Substitutions in an antibody Fv against an Escherichia coli DUF4754 family protein

Target sequence: MNNHYKQLVNLLLERHSFSLAKTNGENKTAADNSLILGLSGLQRAAFCADDSEALTEINELISQMDIDGYIQPYNLAVV

Starting Fv, heavy and light chains: VH: EVQLLESGGGVVQPGGSLRLSCAASGFTLSRYLMNWVRQAPGRGLEWVSAIKANTDSTYYADSVKGRFTISRDNSKNTLYLQMNSLRAEDTAVYYCAKGAGSRSRKRSGSDYAYWGQGTLVTVSS VL: DIVMTQSPLSLPVTPGEPASISCRSSQSSKNPSRIKRLDWYLQKPGQSPQLLIYLVSNRASGVPDRFSGSGSGTDFTLKISRVEAEDVGVYYCMQSFQFPFTFGQGTRLEIK

This is the structural model for those sequences.
């Protein structure tokens, strides 16, 4: 999956982390669902671009959030 | 290095209670799905319970619902299983198991599923 | 609950020969993001289970190339291209499509 998708995933994770901190975790279910919704948007973008590698990887991120409850941010290389 | 150390097993009478502990090191326990899995002597594996990462959402096998409670203490990086109303069929080695990390490709050491060595629970009169 | 059925339950193999273990789920996930959440574990004699294959076909770190996983829908297969003595143990598939997670019955692989 290219670094642009990874950057967008990391931004969604930052938004999710901020949302949890703002409510002191009281709306975890809603924040998690919003993260899954954002990832689904990226999934649709990958589908439209015929990027099967990104589509597969984003699918797996969605299932990890949905079942496991956490996605580890990408460690993007320092430029 | 990932380590999972179960403790709290022992011999108990039917109807009794035990609390199992699983001390985790080498990773942040709250970042992963954490599971209890048991194996009765000479039998296969049975998933018992899980607690999701970064939440208090808990899940149980039907055979233990209402009797067992999974929890964690993030400050001690420790997973627990409170077992009440124990029955003979609960006799097993209980394993603490860490869920895998997030990505389908190229996983690092802390991202793979790991199991502890287990602690034996014997329910016998 | 999803029932996972393994076949065969006992698998005697001559060293150097291939082995194949089947795992079938009683249902698949309706959620496309979950349909590949099928893992394989090996429990060697006297040891805790170890992850071999995750998400159908991905080898865990340190797992030799002779192990491969495949499958889709409800039918999944673990293959060992050339069985070695160190492969002895009980192999389990596990689904994590949905809670409760469930294991197959186990396949005992033995050297003839």
């Amino acid at each position: 999956m290219n670094n642009h998708y990874k950057q967008l995933v990391n931004l969604l994770l930052e938004r999710h982390s901020f949302s949890l901190a703002k409510t002191n975790g009281e709306n975890k279910t809603a924040a998690d669902n919003s993260l899954i919704l954002g990832l689904s948007g990226l999934q649709r973008a990958a589908f439209c671009a015929d990027d099967s590698e990104a589509l597969t990887e984003i699918n797996e991120l969605i299932s990890q959030m949905d079942i496991d409850g956490y996605i580890q941010p990408y460690n993007l290389a320092v430029v | 290095e990932v380590q999972l150390l179960e403790s709290g097993g022992g011999v108990v009478q039917p109807g009794g209670s035990l609390r199992l502990s699983c001390a985790a090191s080498g990773f942040t326990l709250s970042r992963y799905l954490m599971n209890w899995v048991r194996q009765a002597p000479g039998r296969g594996l049975e998933w018992v319970s899980a607690i999701k990462a970064n939440t208090d959402s808990t899940y149980y096998a039907d055979s233990v619902k209402g009797r067992f409670t999974i929890s964690r203490d993030n400050s001690k990086n420790t997973l627990y299983l409170q077992m009440n109303s124990l029955r003979a069929e609960d006799t097993a080695v209980y394993y603490c198991a860490k869920g895998a990390g997030s990505r389908s490709r190229k996983r690092s050491g802390s991202d793979y599923a790991y199991w502890g060595q287990g602690t034996l629970v014997t329910v016998s009169s | 609950d999803i029932v996972m059925t393994q076949s065969p339950l006992s698998l005697p193999v001559t060293p150097g020969e291939p082995a194949s273990i089947s795992c079938r789920s009683s249902q698949s996930s309706k959620n496309p993001s979950r349909i590949k959440r099928l893992d394989w574990y090996l429990q060697k004699p006297g040891q805790s289970p170890q992850l071999l294959i995750y998400l159908v076909s991905n080898r865990a770190s340190g797992v030799p190339d002779r192990f491969s996983g495949s499958g889709s829908g409800t039918d999944f297969t673990l293959k060992i291209s050339r069985v070695e003595a160190e492969d002895v143990g009980v192999y389990y598939c596990m689904q994590s499509f949905q809670f409760p997670f469930t294991f197959g019955q186990g396949t005992r692989l033995e050297i003839k």

The site covers the target's helical residues around Asn59 to Asp68 and the loop that follows, with Lys28 nearby. It mixes acidic side chains (Glu60, Asp66, Asp68) with hydrophobic and aromatic ones (Ile67, Tyr70, Tyr74). All structures and binding effects described here are computed, and none has been measured.

Numbering is sequential along each chain. Antibody residues are marked heavy or light, and unmarked residues belong to the target. Each variant is compared with the parent, the best design so far, which stays in place unless a replacement is stated.

1. What happens with heavy L33R in CDR-H1 and heavy D111T in CDR-H3? Result: predicted affinity decreases sharply. In the parent, heavy Leu33 rests against Asp68, while heavy Asp111 only grazes Gln72. Arginine might seem a natural partner for Asp68, but the variant cannot be placed reliably on the target, and neither substitution can be singled out.

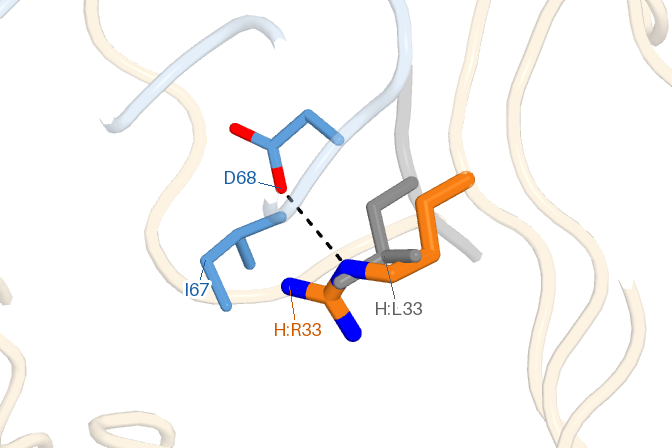
Heavy L33R is shown near target Ile67 and Asp68, with the old side chain gray, the new one orange and target residues blue. In every panel, a dashed line is a polar contact in that particular model; the text follows the consensus of the predictions, so the two can differ.

2. How do two histidines fare, heavy S104H in CDR-H3 and light R37H in CDR-L1? Result: the variant is expected to be a much weaker binder. Heavy Ser104 normally hydrogen bonds to Glu60. Light Arg37 hydrogen bonds to Ser63, lies against Ile67 and forms a salt bridge with Asp68. Histidine, shorter than arginine and mostly neutral, probably cannot do all this, though both changes are suspect and the binding geometry is uncertain.

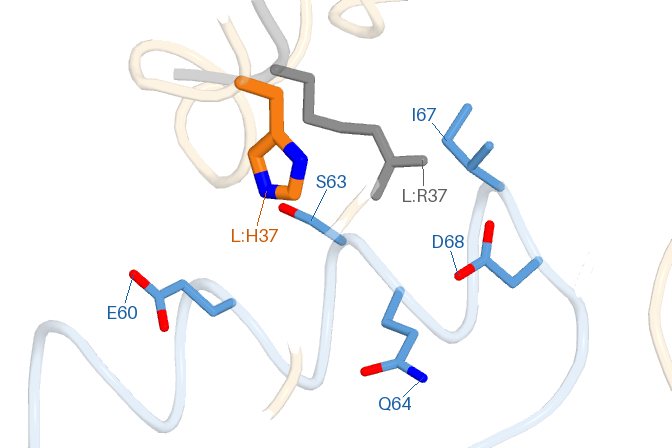
Light R37H is shown with target Glu60, Ser63, Gln64, Ile67 and Asp68.

3. What does light R37S do alone? Result: it is far inferior by the score. Again no dependable pose emerges. Serine has neither the charge to pair with Asp68 nor the length to cover Ile67, which suggests that the interface leans heavily on this arginine.

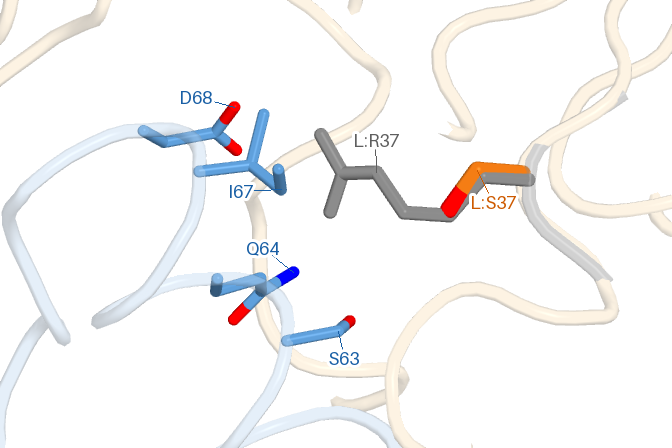
Light R37S is overlaid on the parent's pose, beside target Ser63, Gln64, Ile67 and Asp68.

4. What about heavy L33D with heavy A53F in CDR-H2? Result: predicted affinity decreases steeply. The parent's heavy Ala53 sits against Gly69 and Tyr70 and makes a backbone-to-backbone hydrogen bond with Asp68. Phenylalanine could crowd this close approach, and heavy Asp33 could repel Asp68. With no trustworthy pose, both remain conjectures.

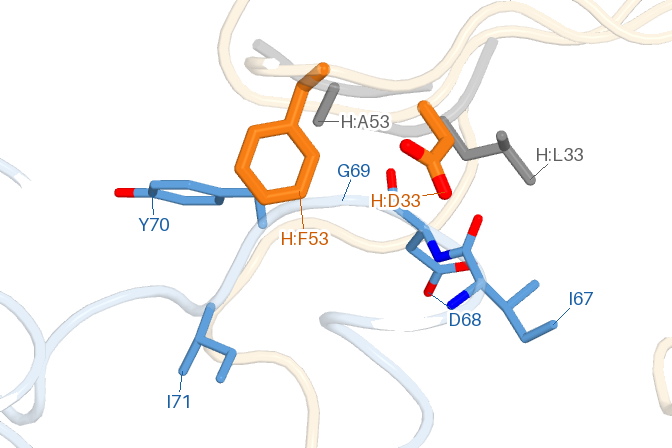
Heavy L33D and A53F are overlaid on the parent's pose, beside target Ile67 through Ile71.

5. How does heavy S102N in CDR-H3 change things? Result: the variant is expected to be a much stronger binder. Heavy Ser102 offers a backbone hydrogen bond to Gln64, whereas asparagine nestles against Leu61, Ile71 and Gln72 and hydrogen bonds to the Gln72 backbone. Its amide appears to bridge the target's helix and loop. Light Asn31 also gains a hydrogen bond to Asp66. This variant becomes the parent.

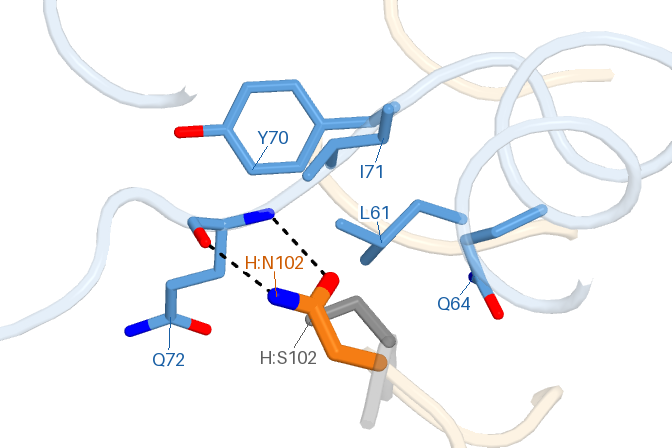
Heavy S102N is shown with target Leu61, Gln64, Tyr70, Ile71 and Gln72.

6. What follows from heavy T55S in CDR-H2 plus light F97I in CDR-L3? Result: predicted affinity increases. Heavy position 55 loosens its contact with Lys28, and light position 97 skims Ile67 both before and after. Light Arg37 settles against Ser63 but gives up its bond to that residue's backbone, and light Asn31 loses its bond to Asp66. These contacts do not explain the gain. Both substitutions are carried forward.

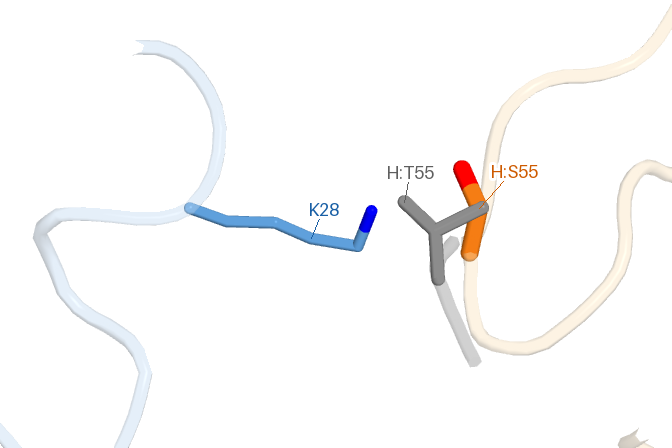
Heavy T55S is shown beside target Lys28.

7. What if heavy N102S now restores the serine? Result: the variant is inferior by the score. The contacts of heavy Asn102 with Leu61, Ile71 and Gln72 vanish, and serine only brushes Gln64. In this pose it seems too short to reach the target's loop.

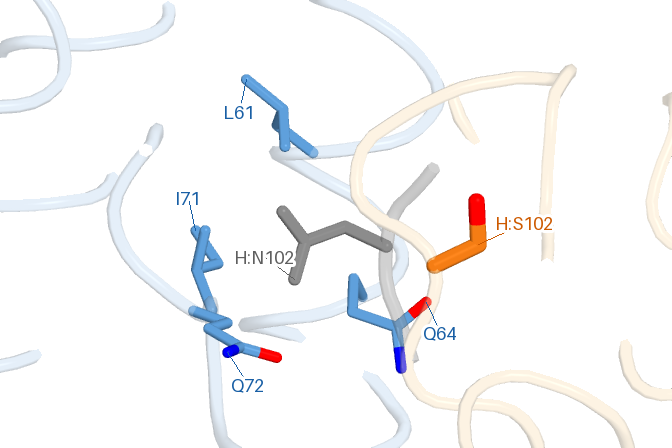
Heavy N102S is shown with target Leu61, Gln64, Ile71 and Gln72.

8. Does light N31Q in CDR-L1 make a difference? Result: the variant is expected to be a weaker binder. Glutamine keeps the amide and adds a methylene, yet either residue makes only glancing contact with Asp66. The contacts offer no reason for the loss.

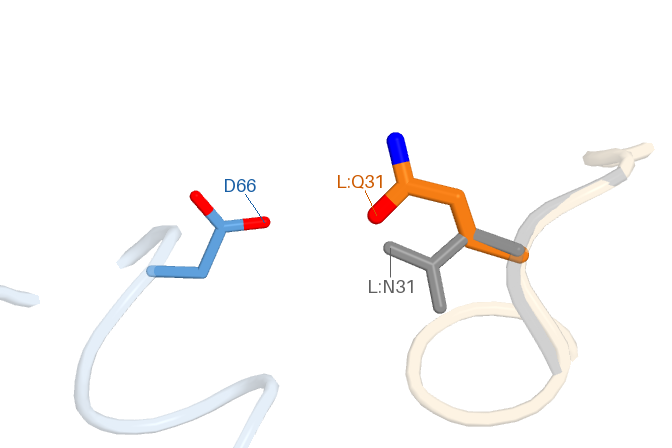
Light N31Q is shown beside target Asp66.

9. How does CDR-L1 respond to light S33G with light I35P? Result: predicted affinity decreases greatly. Light Ser33 lies against Asn59 and Ile62, with a backbone hydrogen bond to Ser63; glycine has only a backbone bond to Asn59. Light Pro35 meets Glu60 and Ser63, where isoleucine has no lasting contact. Meanwhile heavy Asn102 loses Leu61 and Ile71, and light Arg34 trades Ile67 for Ser63, so the new contacts may not cover the losses.

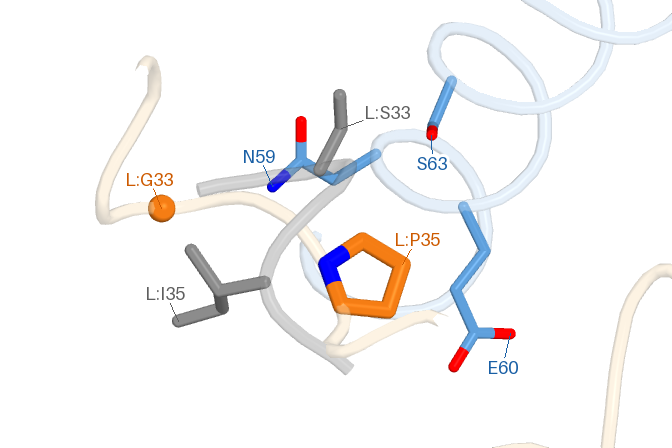
Light S33G and I35P are shown with target Asn59, Glu60 and Ser63, the parent overlaid on the variant's pose.

10. And light S33G together with heavy N102S? Result: this pair is far inferior by the score. Heavy Ser102 again falls short of the target's loop, and light Gly33 only skims Asn59, Glu60 and Ser63. Light Arg37 lets go of Ser63, and the heavy Ala100 backbone loses its hydrogen bond to Gln64. The drop exceeds that of heavy N102S alone, implicating the glycine.

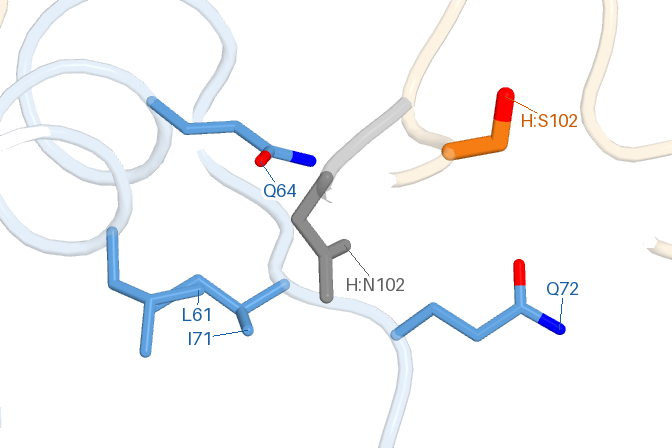
Heavy N102S is shown with target Leu61, Gln64, Ile71 and Gln72.

11. What does light S33G do by itself? Result: the variant is expected to be a far weaker binder. Without a side chain, this position loses its snug fit against Asn59 and Ile62, along with the backbone bond to Ser63. Light Arg37 again releases Ser63, while the bond to Gln64 passes from heavy Ala100 to heavy Gly101. Serine may hold CDR-L1 in a shape that flexible glycine does not maintain.

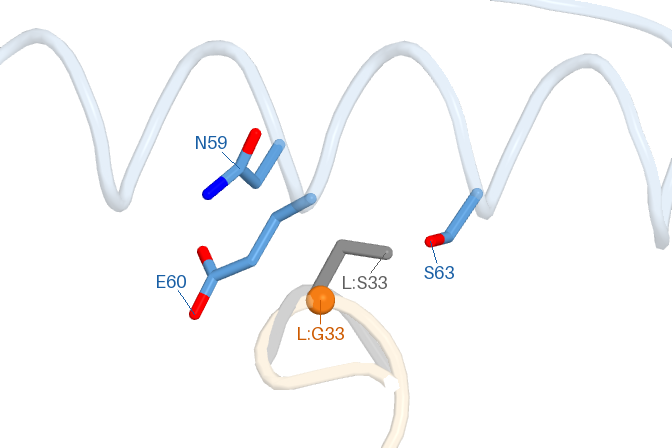
Light S33G is shown with target Asn59, Glu60 and Ser63, the parent overlaid on the variant's pose.

12. What comes of heavy L33K with light L55A in CDR-L2? Result: there is a large decrease in predicted affinity. In the parent these leucines touch Asp68 and Glu60, respectively. Lysine adds charge and alanine removes hydrophobic surface, and either could be responsible. The complex is too uncertain to show new contacts.

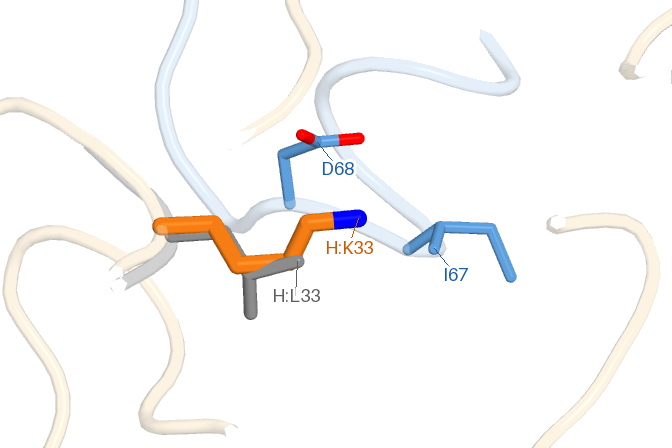
Heavy L33K is overlaid on the parent's pose, beside target Ile67 and Asp68.

13. How about heavy L33Y with heavy K52Q in CDR-H2? Result: the variant is markedly inferior by the score. Heavy Lys52 normally hydrogen bonds to the Asp66 backbone and runs alongside Ile67. Glutamine is shorter and uncharged, while tyrosine adds bulk near Asp68. Either might disturb the fit, but the prediction settles on no clear arrangement.

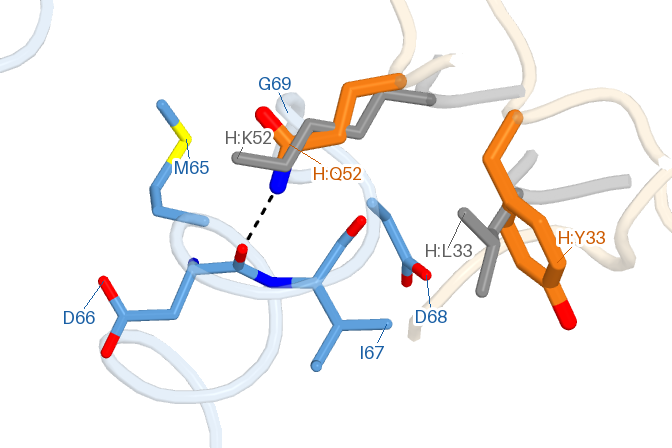
Heavy L33Y and K52Q are shown with target Met65 through Gly69.

14. What is the effect of light S33T with light R37Y? Result: predicted affinity decreases considerably. The pose moves, leaving light Thr33 in touch with Asn59 but not Ile62 or Ser63. Light Tyr37 still covers Ile67 but loses Ser63 and the Asp68 salt bridge. Heavy Lys52 and heavy Arg103 move against Asp68, while heavy Asn102 leaves Leu61 and Ile71. Losing the charge is a plausible cause, as in variant 3, though threonine may contribute.

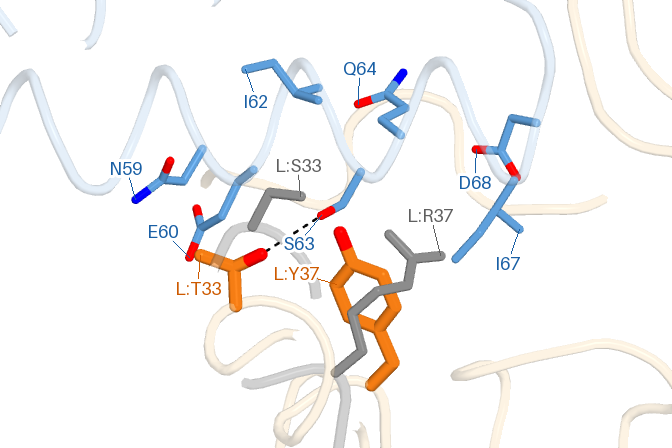
Light S33T and R37Y are shown with target Asn59, Glu60, Ile62, Ser63, Gln64, Ile67 and Asp68.

15. What happens when heavy N102S is combined with light I35P? Result: the variant is superior by the score. The antibody repositions, and light Pro35 lies against Asn59, Glu60 and Ser63, a surface isoleucine never steadily engages. Heavy position 102 leaves the target's loop and fits against Glu60, Ser63 and Gln64, hydrogen bonding to Ser63 and, through its backbone, to Gln64. Heavy Arg103 gains a salt bridge with Glu57 and heavy Leu33 reaches Ile67, although light Ser33 no longer rests on Asn59 and Ile62. Since heavy N102S alone is unfavorable, the rigid proline probably supports a pose that suits serine, but it is never tested alone. Both substitutions enter the parent.

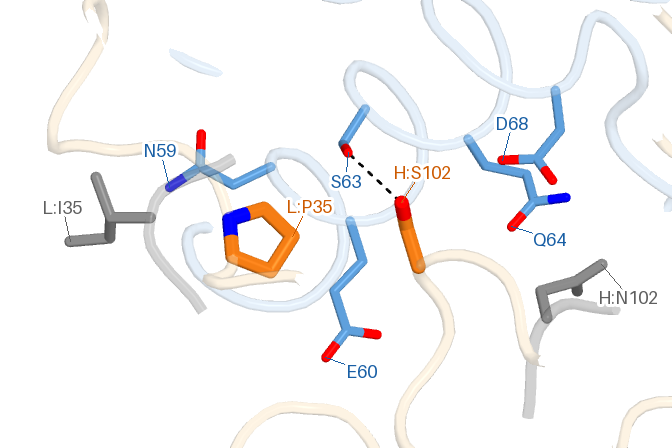
Heavy N102S and light I35P are shown with target Asn59, Glu60, Ser63, Gln64 and Asp68, the parent overlaid on the variant's pose.

16. How does heavy S102L fare in this parent? Result: it is expected to be a much weaker binder. Leucine loses serine's hydrogen bonds and only grazes Gln64. Heavy Arg103 gives up its salt bridges with Glu57 and Glu60, and heavy Leu33 leaves Ile67. Gains elsewhere, including a heavy Arg105 salt bridge to Glu57, apparently fail to compensate. A bulky nonpolar group seems ill suited to this polar spot.

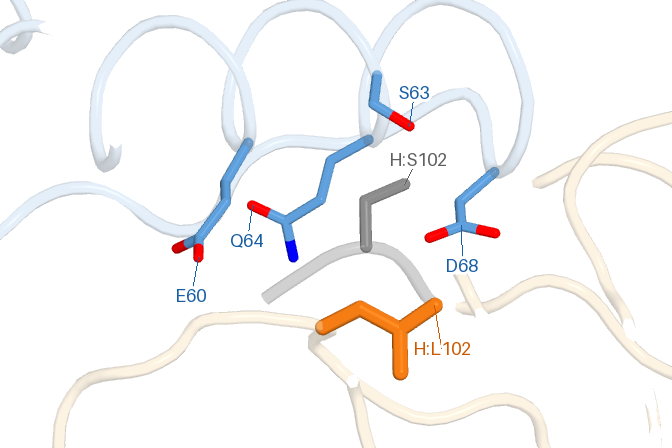
Heavy S102L is shown with target Glu60, Ser63, Gln64 and Asp68.

17. What does heavy R107I in CDR-H3 change? Result: predicted affinity stays about the same. Heavy Arg107 lies along Gln72 and Tyr74 and hydrogen bonds to the Pro73 backbone, whereas isoleucine makes no persistent contact. Those interactions evidently add little on balance. The parent keeps its arginine.

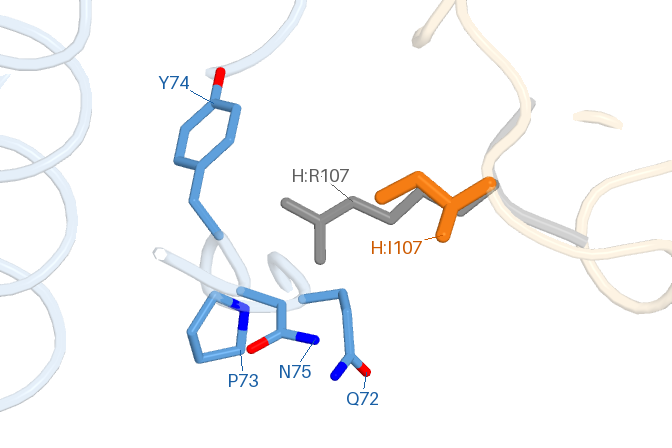
Heavy R107I is shown with target Gln72, Pro73, Tyr74 and Asn75.

18. What about heavy S102R? Result: predicted affinity decreases substantially. Despite the acids nearby, arginine only brushes Glu60, Gln64 and Asp68, and serine's hydrogen bonds are gone. As with leucine, heavy Arg103 loses its Glu57 salt bridge and heavy Leu33 loses Ile67, suggesting that size matters more here than charge.

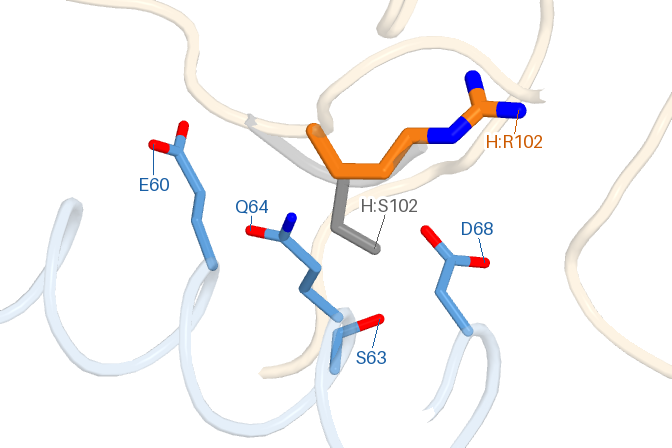
Heavy S102R is shown with target Glu60, Ser63, Gln64 and Asp68.

The best design overall is variant 15, which has a confidently modelled interface and is expected to be a much stronger binder than the start. It carries heavy T55S, light I35P and light F97I, with heavy position 102 back at serine.

Final sequence: VH: EVQLLESGGGVVQPGGSLRLSCAASGFTLSRYLMNWVRQAPGRGLEWVSAIKANSDSTYYADSVKGRFTISRDNSKNTLYLQMNSLRAEDTAVYYCAKGAGSRSRKRSGSDYAYWGQGTLVTVSS VL: DIVMTQSPLSLPVTPGEPASISCRSSQSSKNPSRPKRLDWYLQKPGQSPQLLIYLVSNRASGVPDRFSGSGSGTDFTLKISRVEAEDVGVYYCMQSIQFPFTFGQGTRLEIK

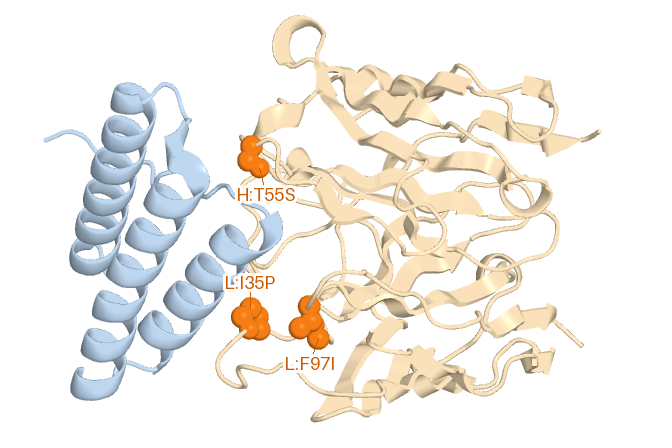
The final complex is shown with the target pale blue, the antibody pale orange and side chains that differ from the start as orange spheres.

For this target, the predictions favor positive side chains that reach its acids: light Arg37 at Asp68, which has the most direct support, along with light Arg34 at Asp66 and heavy Arg103 at Glu57 and Glu60. Ile67 is covered by heavy Leu33, heavy Lys52, light Arg37 and light Phe101, while small heavy Ala53 lies close to the target's backbone. Against Asn59 to Gln64, the predictions favor compact residues: light Ser33, light Pro35 and heavy Ser102. Heavy position 102 does best with a small polar side chain, asparagine alongside light Ile35 or serine alongside light Pro35.

The predictions disfavor replacing light Arg37, putting glycine at light 33, lengthening light Asn31 to glutamine, or placing leucine or arginine at heavy 102. Charged or aromatic residues at heavy 33 also fare poorly, though always in company with another substitution. The contacts of heavy Arg107 with the target's loop appear dispensable.